# A Helix-Turn-Helix Surface Built Around an Asparagine

The most distinctive residue of this site is an asparagine on the target, with hydrophobic, polar and positively charged neighbors. Its side chain can both give and take hydrogen bonds, so a partner that covers it with grease alone leaves that capacity unused. The target is a helix-turn-helix transcriptional regulator from Bacteroidota, and the sequence shown may be one domain of it. Proteins of this class typically bind DNA. The binder is a 75-residue miniprotein. Every structure and every outcome here is computed: the changes in binding are predictions, and none was measured.

Target sequence: MIENVCHKKEIMAIHDSMDVLSGKWKISILSSMCYYKERRFSDILNDLKGISNKQLSKELKELEQNKLVERTVLNTQPVAVNYKLTEYGWTLQDIIYNLANWGEKHRQVIFGDR

Starting binder sequence: MEIEKMTLKEVVDYLVELKARLDEEATEETKEEFRKAMSRLELLVGDPEAWEGVEDEDEVNKHVTELMFLYYFNQ

Modelled complex:
């Protein structure tokens, strides 16, 4: 079981995944869209404490270029720019869910049952 | 200058000016200009190319954050 996860092919596949998802912000951005379905730029900025507008624009553009996020300009007044997961982006939902579960367990390991 | 042609820095500076006018006297004309300029900001803020060449990024970022929260959350 564990040896199969550690095969060279699986190590290279993880490397490919990290090329797309690595960094401080991308998983958090994707998680926000999984929860809320659709977000304005200002909503995502508010969801992610400490990210600058320039950094968020860069992160969103990279996610769009990797076909995970869709940017839509709405003809409202004022103009609204919405971001949501693409159909391909939604394939990350189970991965994000498993990361969240691991994170909660990790918190229990470090801080106990408080 | 026409709002649709403004750079990120230019529209942020214009919005700061418009906010000062609105704080002093909120005319419908100034409200409409503010709305149009916020639309331009919304289009630019998410475009990484709009940030290219902005030398005072920290100051611009602070103003953008303040304007976005003022307009979309502080109602």
């Amino acid at each position: 079981m564990i040896e199969n996860v550690c095969h060279k092919k699986e190590i290279m596949a993880i490397h490919d995944s990290m090329d797309v998802l690595s960094g401080k912000w991308k998983i958090s951005i994707l998680s926000s869209m999984c929860y809320y379905k659709e977000r304005r730029f200002s909503d995502i900025l508010n969801d992610l404490k400490g990210i600058s507008n320039k950094q968020l624009s860069k992160e969103l553009k990279e996610l769009e270029q990797n076909k995970l996020v869709e940017r839509t300009v709405l003809n409202t007044q004022p103009v609204a720019v919405n971001y949501k997961l693409t159909e391909y982006g939604w394939t990350l939902q189970d991965i994000i869910y498993n990361l969240a579960n691991w994170g909660e367990k990790h918190r229990q390991v470090i801080f106990g049952d408080r | 200058m026409e709002i649709e042609k403004m750079t990120l820095k230019e529209v942020v500076d214009y919005l700061v000016e418009l906010k000062a006018r609105l704080d002093e006297e909120a005319t419908e004309e100034t409200k409409e200009e503010f709305r149009k300029a916020m639309s331009r900001l919304e289009l630019l803020v998410g475009d990484p190319e709009a940030w290219e060449g902005v030398e005072d990024e920290d100051e611009v970022n602070k103003h953008v954050t303040e304007l976005m929260f003022l307009y979309y959350f502080n109602q």

The asparagine is N53 of the target. In the starting model, the binder's helix 3 met it with N61 and T65, which formed hydrogen bonds, and with V64, which packed against it. V45 at the end of helix 2 and W51 in the following loop added nonpolar contact. Around this center lay three other regions. Target residues F41, S42, L45 and N46 received the binder's large nonpolar side chains. The basic residues K54, K58, K61 and R71 offered positive charge. A strand edge and its turn, from R71 through Q77 and P78 to V81, ran beside helix 2 of the binder.

## The loop, the outer edge and the flanks of N53

Trial 1 was P48A. P48, in the loop after the binder's helix 2, packed on the target's S57 and K61. The mutation brought a predicted loss, and the starting design remained the running best. A48 still touched K61 but no longer S57, while the binder's E49 gained a salt bridge with K61. The smaller side chain probably covered too little surface, and the new salt bridge did not make up for it.

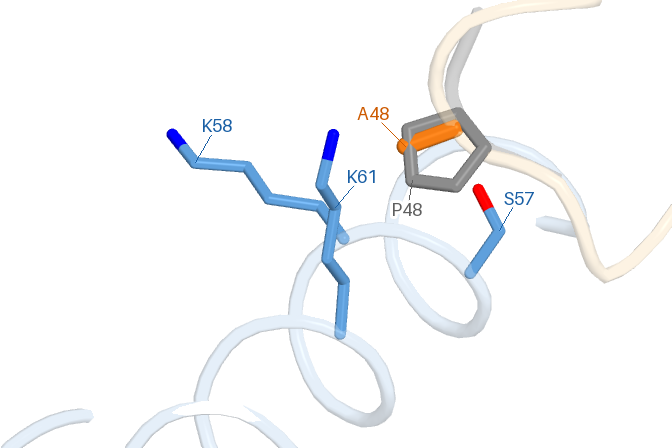
Close-up of P48A, with the old side chain in gray, the new one in orange and the target's S57, K58 and K61 in blue. Only one of the repeated predictions is pictured each time, with dashes for its possible hydrogen bonds; the text goes by what most predictions agree on, which may be fewer bonds.

Trial 2 was Y71D, near the end of helix 3, where Y71 packed on the target's P78. The prediction showed essentially no change, and the mutation was not carried forward. D71 made no lasting contact with the target, and two neighbors also lost contacts: Y72 with R40, and F73 with S42. The tyrosine's contact with P78 was probably worth little, since losing it cost nothing noticeable.

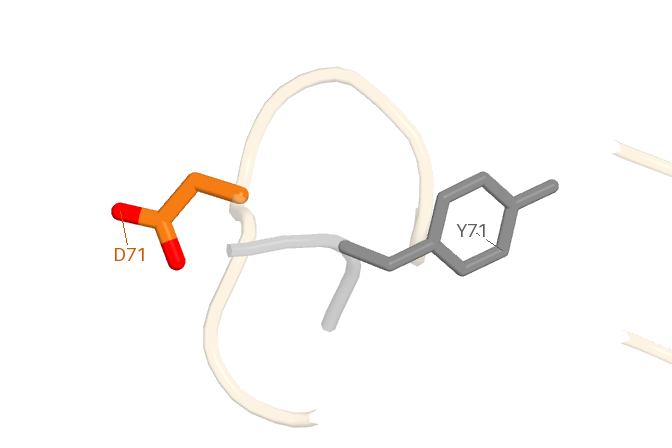
Close-up of Y71D, with the old binder laid onto the new pose and no target residue close enough to be drawn.

Trial 3 joined two mutations on helix 2, R35I/V45W. R35 packed on the target's Q77 and hydrogen-bonded to it, while V45 packed on F41 and N53. The pair came out behind the running best in the prediction and was set aside. I35 packed on Q77 and P78, and W45 reached F41, S42 and N53. Yet helix 3 lost contacts: N61 with S52, V64 with N53, and M68 with S42. The bulk of tryptophan may have crowded these neighbors, though the trial cannot separate its effect from that of I35.

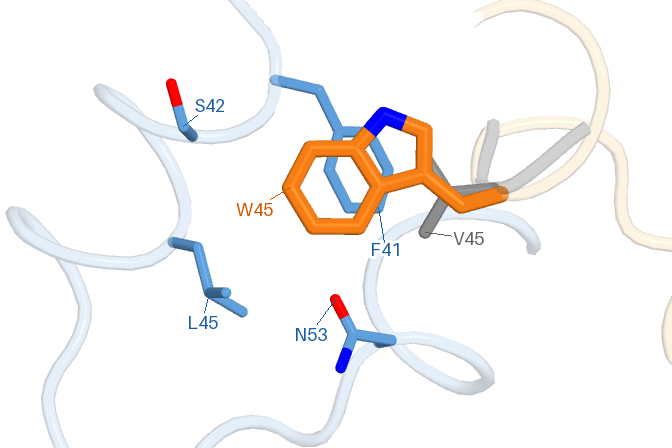
Close-up of V45W, with the target's F41, S42, L45 and N53.

Trial 4 changed two helix 3 residues at once, T65Q/F69Y. T65 hydrogen-bonded to N53 of the target, and F69 packed on L45 and N46. The double mutant was predicted to bind much more weakly, so the starting design still stood. The model did not place the binder reliably, and no new contacts can be read from it. One plausible reason is that both replacements brought extra size and polarity to a closely packed area; which mattered more is unknown.

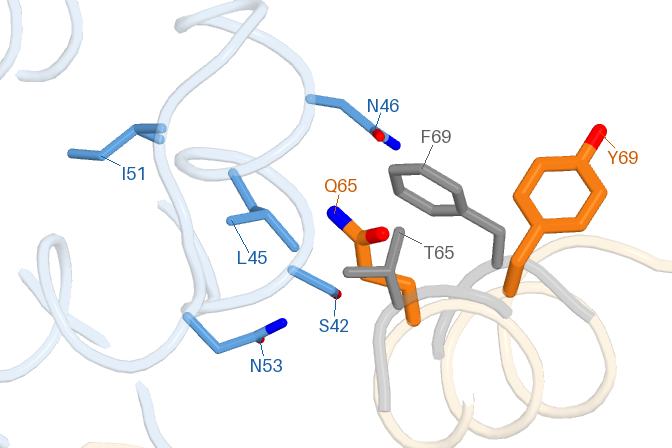
Close-up of T65Q and F69Y, with the target's S42, L45, N46, I51 and N53.

Trial 5 combined V45M/P48Q/T65V. In the running best, V45 packed on the target's F41 and N53, P48 packed on S57 and K61, and T65 hydrogen-bonded to N53. Together the mutations were predicted to destabilize the complex by a large margin, and none was kept. Again the modelled pose was too uncertain to yield contacts. Valine cannot replace threonine's side-chain hydrogen bond, which may have contributed, but the share of each mutation is unresolved.

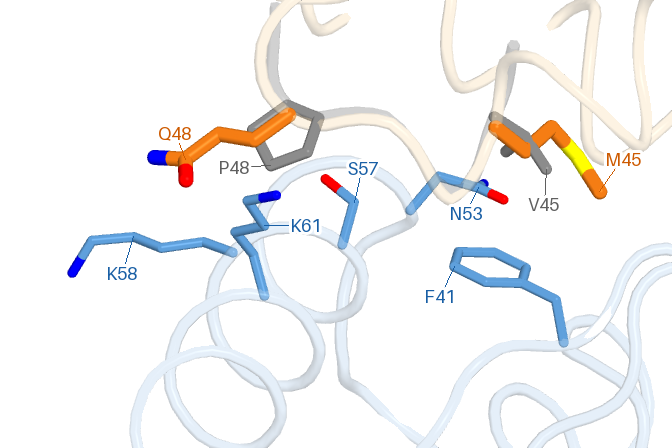
Close-up of V45M and P48Q, with the target's F41, N53, S57, K58 and K61.

## The strand edge, the tyrosine rim and the asparagine pair

Trial 6 was E42R/D47S/P48H. E42, on helix 2, packed on the target's A80 and V81, and its side chain hydrogen-bonded to the backbone of V81. D47 lay only at the fringe of S57, and P48 packed on S57 and K61. The set carried a large predicted loss, leaving the running best as it was. No dependable binding pose emerged. Two of the three mutations removed negative charge from a binder facing several basic residues, a likely handicap, although P48H could also have contributed.

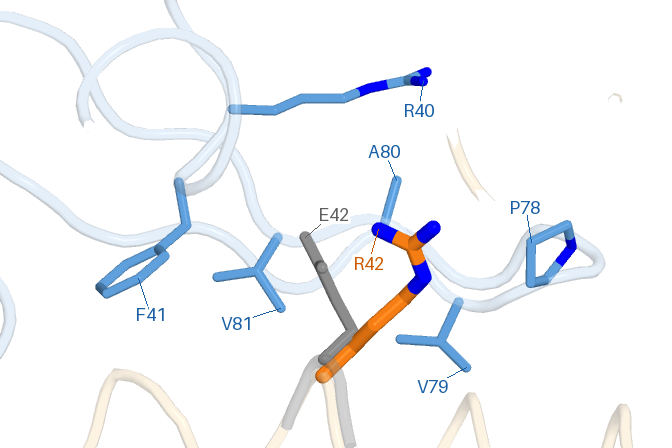
Close-up of E42R, with the target's R40, F41, P78, V79, A80 and V81.

Trial 7 returned to the tyrosine that packed on P78, this time with Y71N. Predicted binding stayed about level, and the tyrosine remained in the running best. N71 had no lasting contact with the target, and F73 lost its packing on S42. As with aspartate, a small polar residue here apparently gave up only contacts of little value.

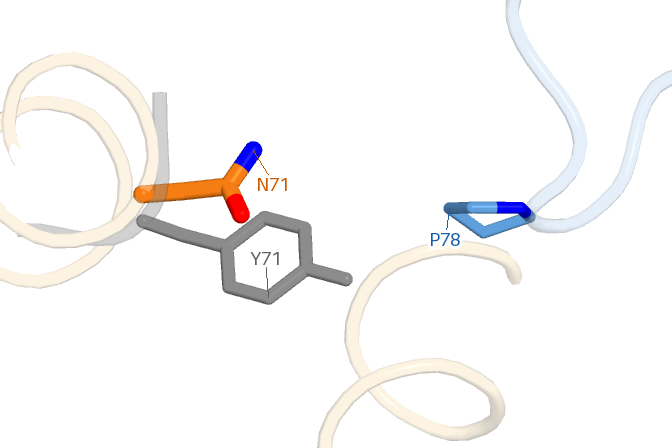
Close-up of Y71N, with the target's P78.

Trial 8 was N61I, at the center of the site. N61 packed on the target's S52, and its side chain hydrogen-bonded to both the backbone and the side chain of N53. This single mutation was predicted to diminish binding severely, and N61 stayed. I61 packed on N53 and K54 and formed a hydrogen bond to N53 through its own backbone, but its side chain could form none. Elsewhere, L43 lost V79, V45 lost its packing on N53, and P48 lost S57. The likely reason is that a purely nonpolar side chain cannot satisfy the polar asparagine.

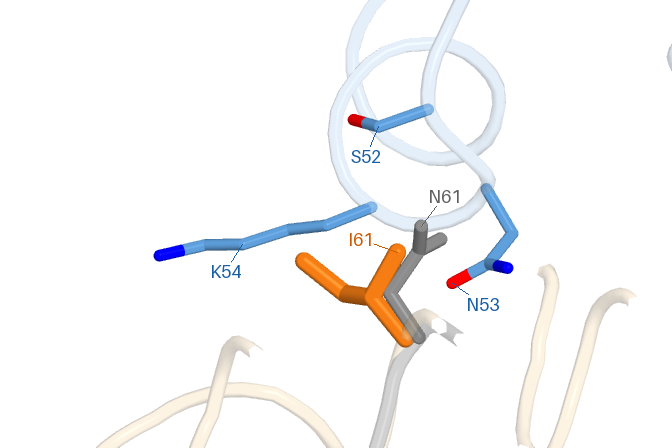
Close-up of N61I, with the target's S52, N53 and K54.

Trial 9 was D47G/F69M/F73K. D47 sat at the margin of the target's S57, F69 packed on L45 and N46, and F73 packed on S42 and N46. The combination came out behind in the prediction, and the starting residues were retained. M69 held only N46, K73 made no stable contact, and G47 remained marginal. V45 exchanged its packing on N53 for a backbone hydrogen bond to S57. Losing two aromatic side chains probably reduced nonpolar coverage, but the three mutations cannot be ranked.

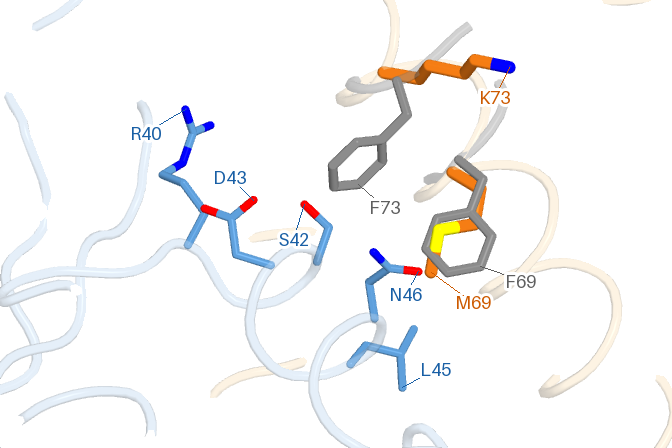
Close-up of F69M and F73K, with the target's R40, S42, D43, L45 and N46.

Trial 10 was L43M/P48N/E57Q. L43 packed on the target's V73 and V79 and formed a backbone hydrogen bond to R71. P48 packed on S57 and K61, and E57 made a salt bridge with K54. The triple mutant was predicted to bind far more weakly, and the running best did not change. Its pose was not modelled with enough certainty to describe contacts. Glutamine is uncharged and cannot keep the salt bridge with K54, a possible contributor among the three.

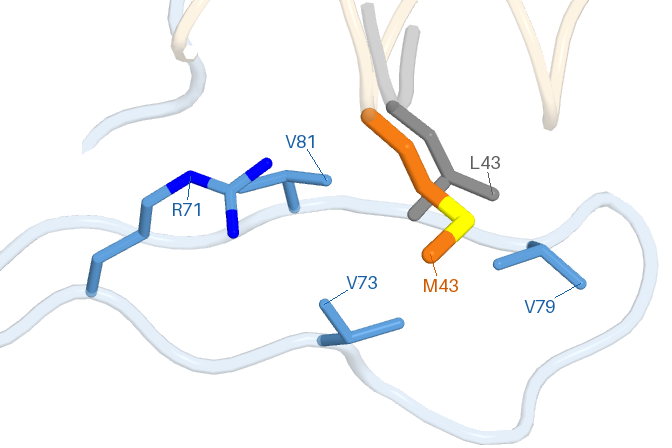
Close-up of L43M, with the target's R71, V73, V79 and V81.

## The turn and the basic patch

Trial 11 was R35E, on helix 2, where R35 packed on the target's Q77 and hydrogen-bonded to it. The mutation gave a predicted gain, and R35E entered the running best. Curiously, E35 only grazed P78, and the contacts with Q77 were gone, so the local contacts do not account for the gain. A negative charge may suit the generally basic surroundings better than a positive one, even without a direct partner.

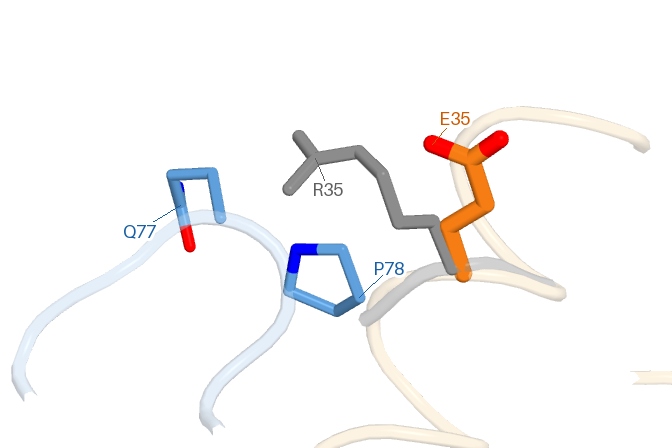
Close-up of R35E, with the target's Q77 and P78.

Trial 12 added D47E/E57D/N61D to that design. D47 was at the edge of the target's S57, E57 made a salt bridge with K54, and N61 packed on S52 and hydrogen-bonded to N53. The trio was predicted to stabilize the complex further, and all three mutations were carried forward. E47 formed salt bridges with K61 and R71. D57 kept the one with K54. D61 kept the hydrogen bonds to N53, and its side chain added one to the backbone of K54, although F69 lost contact with L45. The new salt bridges offer a reasonable explanation, but the trial does not isolate them from the other changes.

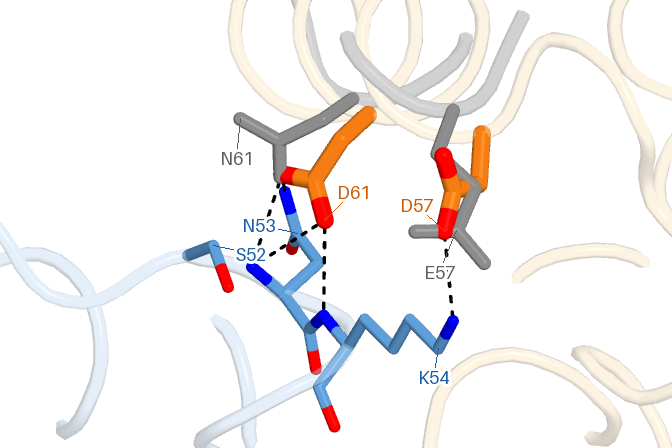
Close-up of N61D and E57D, with the target's S52, N53 and K54.

Trial 13 was V45L/E47K. V45 packed on the target's F41 and N53, and E47 held its salt bridges with K61 and R71. The pair showed a predicted loss and was dropped. L45 packed on F41 but not N53, and its backbone hydrogen-bonded to S57. K47 had no persistent contact, and D57 no longer packed on K54. Lysine would be expected to repel K61 and R71, though the leucine may share the blame.

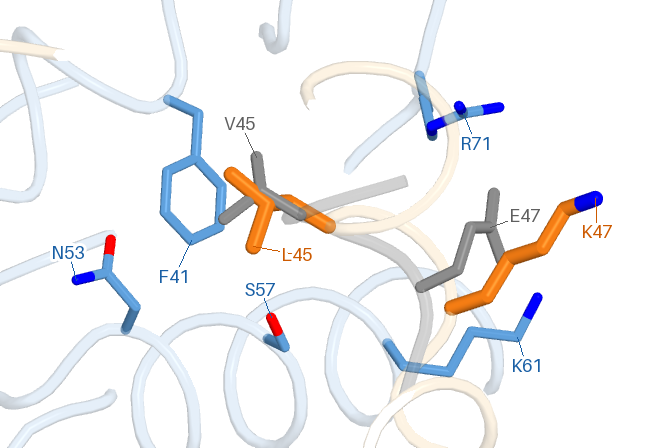
Close-up of V45L and E47K, with the target's F41, N53, S57, K61 and R71.

## The polar center and the strand edge again

Trial 14 was T65N, on helix 3, where T65 hydrogen-bonded to the target's N53. Alone, the mutation was predicted to weaken binding, and threonine was kept. N65 preserved the hydrogen bond to N53, but D61 lost its backbone hydrogen bond to N53 and its side-chain hydrogen bond to the backbone of K54. The larger polar side chain may have disturbed its neighbor.

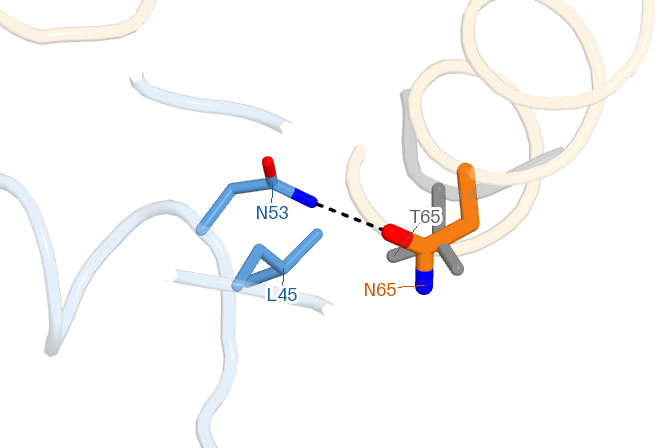
Close-up of T65N, with the target's L45 and N53.

Trial 15 was E42Q. E42 packed on the target's V81, and its side chain hydrogen-bonded to that residue's backbone. The change came out behind in the prediction, and E42 remained in place. Q42 packed on V79 without any hydrogen bond to the strand. L43 also lost its backbone hydrogen bond to R71, and Y72 lost S42, while M38 gained P78. The missing hydrogen bonds are the likeliest cause.

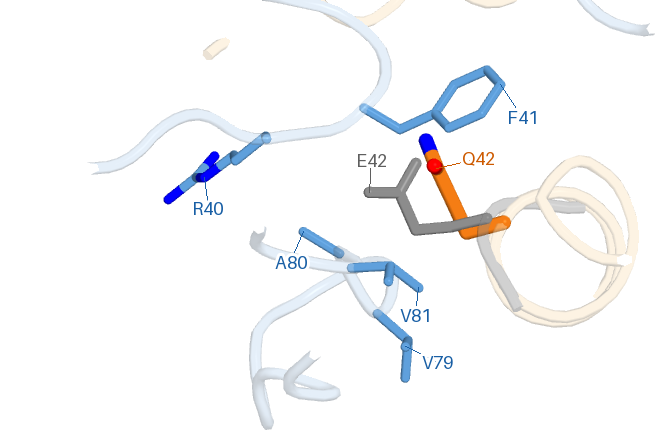
Close-up of E42Q, with the target's R40, F41, V79, A80 and V81.

Trial 16 was E35F/E49V. E35 only skimmed the target's P78, and E49 had no stable contact. The double mutant was predicted to bind much more weakly, and both glutamates stayed. F35 still only brushed P78, and V49 touched nothing consistently. Farther away, V45 lost N53, P48 lost S57, and D57 lost its packing on K54. The direct contacts explain little; removing two negative charges near a basic surface is one possible reason.

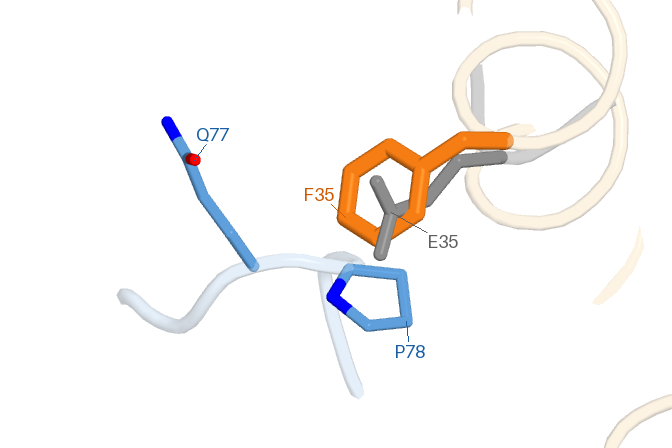
Close-up of E35F, with the target's Q77 and P78.

Trial 17 was L43K. L43 packed on the target's V73 and V79, with a backbone hydrogen bond to R71. A predicted loss followed, and leucine remained. K43 kept the backbone hydrogen bond and the packing on V79 but lost V73. A charged side chain is probably a poor match for these valines.

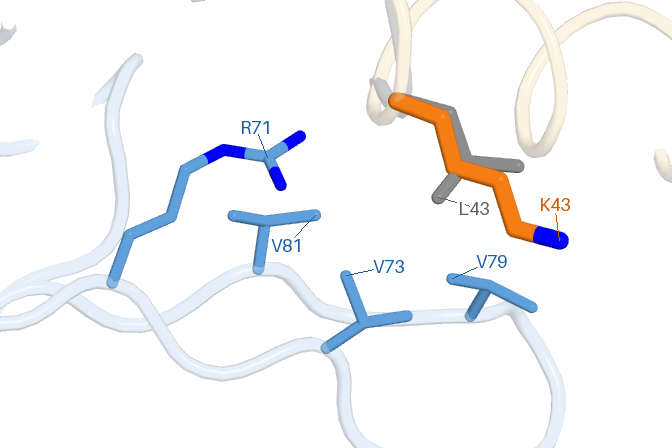
Close-up of L43K, with the target's R71, V73, V79 and V81.

Trial 18 was E42N/D57E. E42 packed on the target's V81 and hydrogen-bonded to its backbone, and D57 made a salt bridge with K54. The pair came out ahead in the prediction, and both mutations were adopted. N42's side chain hydrogen-bonded to the backbone of V79 instead, and E57 retained the salt bridge. M38 and S39 gained packing on P78, and F69 regained L45. The shorter asparagine may suit this stretch of strand, but the contribution of E57 cannot be separated.

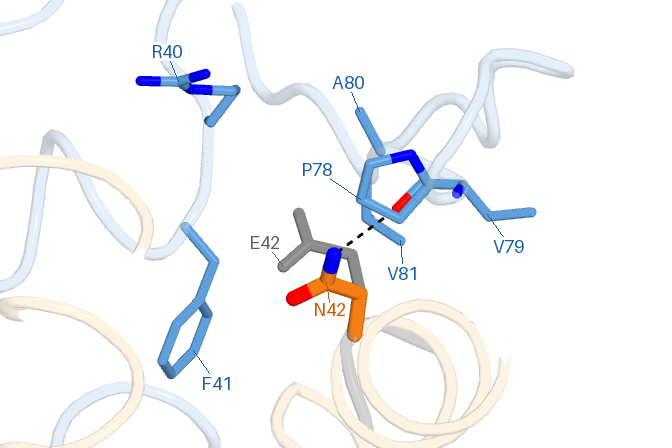
Close-up of E42N, with the target's R40, F41, P78, V79, A80 and V81.

## The assembled interface

The last running best was also the best design overall, with a large predicted gain over the start. It differed from the starting binder by R35E/E42N/D47E/N61D; position 57 had returned to its original glutamate.

Final binder sequence: MEIEKMTLKEVVDYLVELKARLDEEATEETKEEFEKAMSRLNLLVGEPEAWEGVEDEDEVDKHVTELMFLYYFNQ

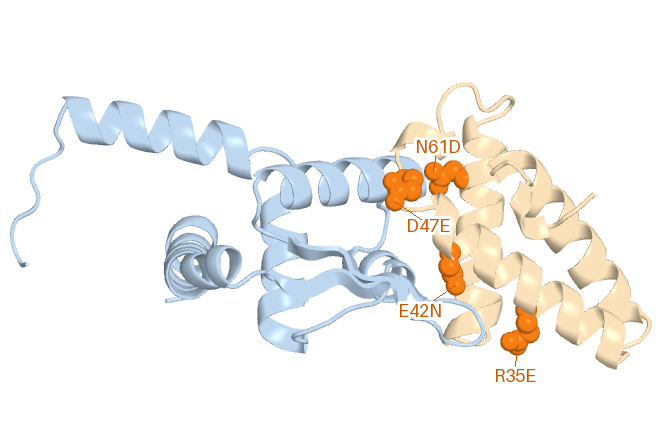
The whole final complex, with the target in pale blue, the binder in pale orange and the side chains that differ from the start as orange spheres.

## What this target wants from a binder

The predictions favor a polar center with a nonpolar surround. Opposite the target's N53, position 61 needs a side chain that can hydrogen-bond: asparagine served, aspartate was part of an improved set, and isoleucine alone was very costly. Threonine at 65 is the safest choice, since asparagine alone lost ground even with its hydrogen bond intact.

Around the basic residues, the predictions favor acidic side chains. Glutamate at 47 can meet K61 and R71, and either glutamate or aspartate at 57 can meet K54. Glutamate at 35 helped by itself, for reasons its contacts leave open. Lysine at 47 and neutral residues at 35 appeared only in groups that lost, so their individual costs remain uncertain.

The nonpolar positions call for shape as well as grease. Leucine at 43 suits V73 and V79 better than lysine does. Proline at 48 outperformed alanine directly, and its other replacements fell within losing groups. Valine at 45 and phenylalanine at 69 and 73 also look worth keeping, though their replacements were never tried alone.

At 42, the predictions favor a side chain that hydrogen-bonds to the strand backbone; glutamine, which lost that bond, fared worse. Position 71 is more forgiving, as both aspartate and asparagine left the prediction about level. The main things to avoid are a purely nonpolar residue facing N53, positive charge beside K61 and R71, and a charged side chain against the valines.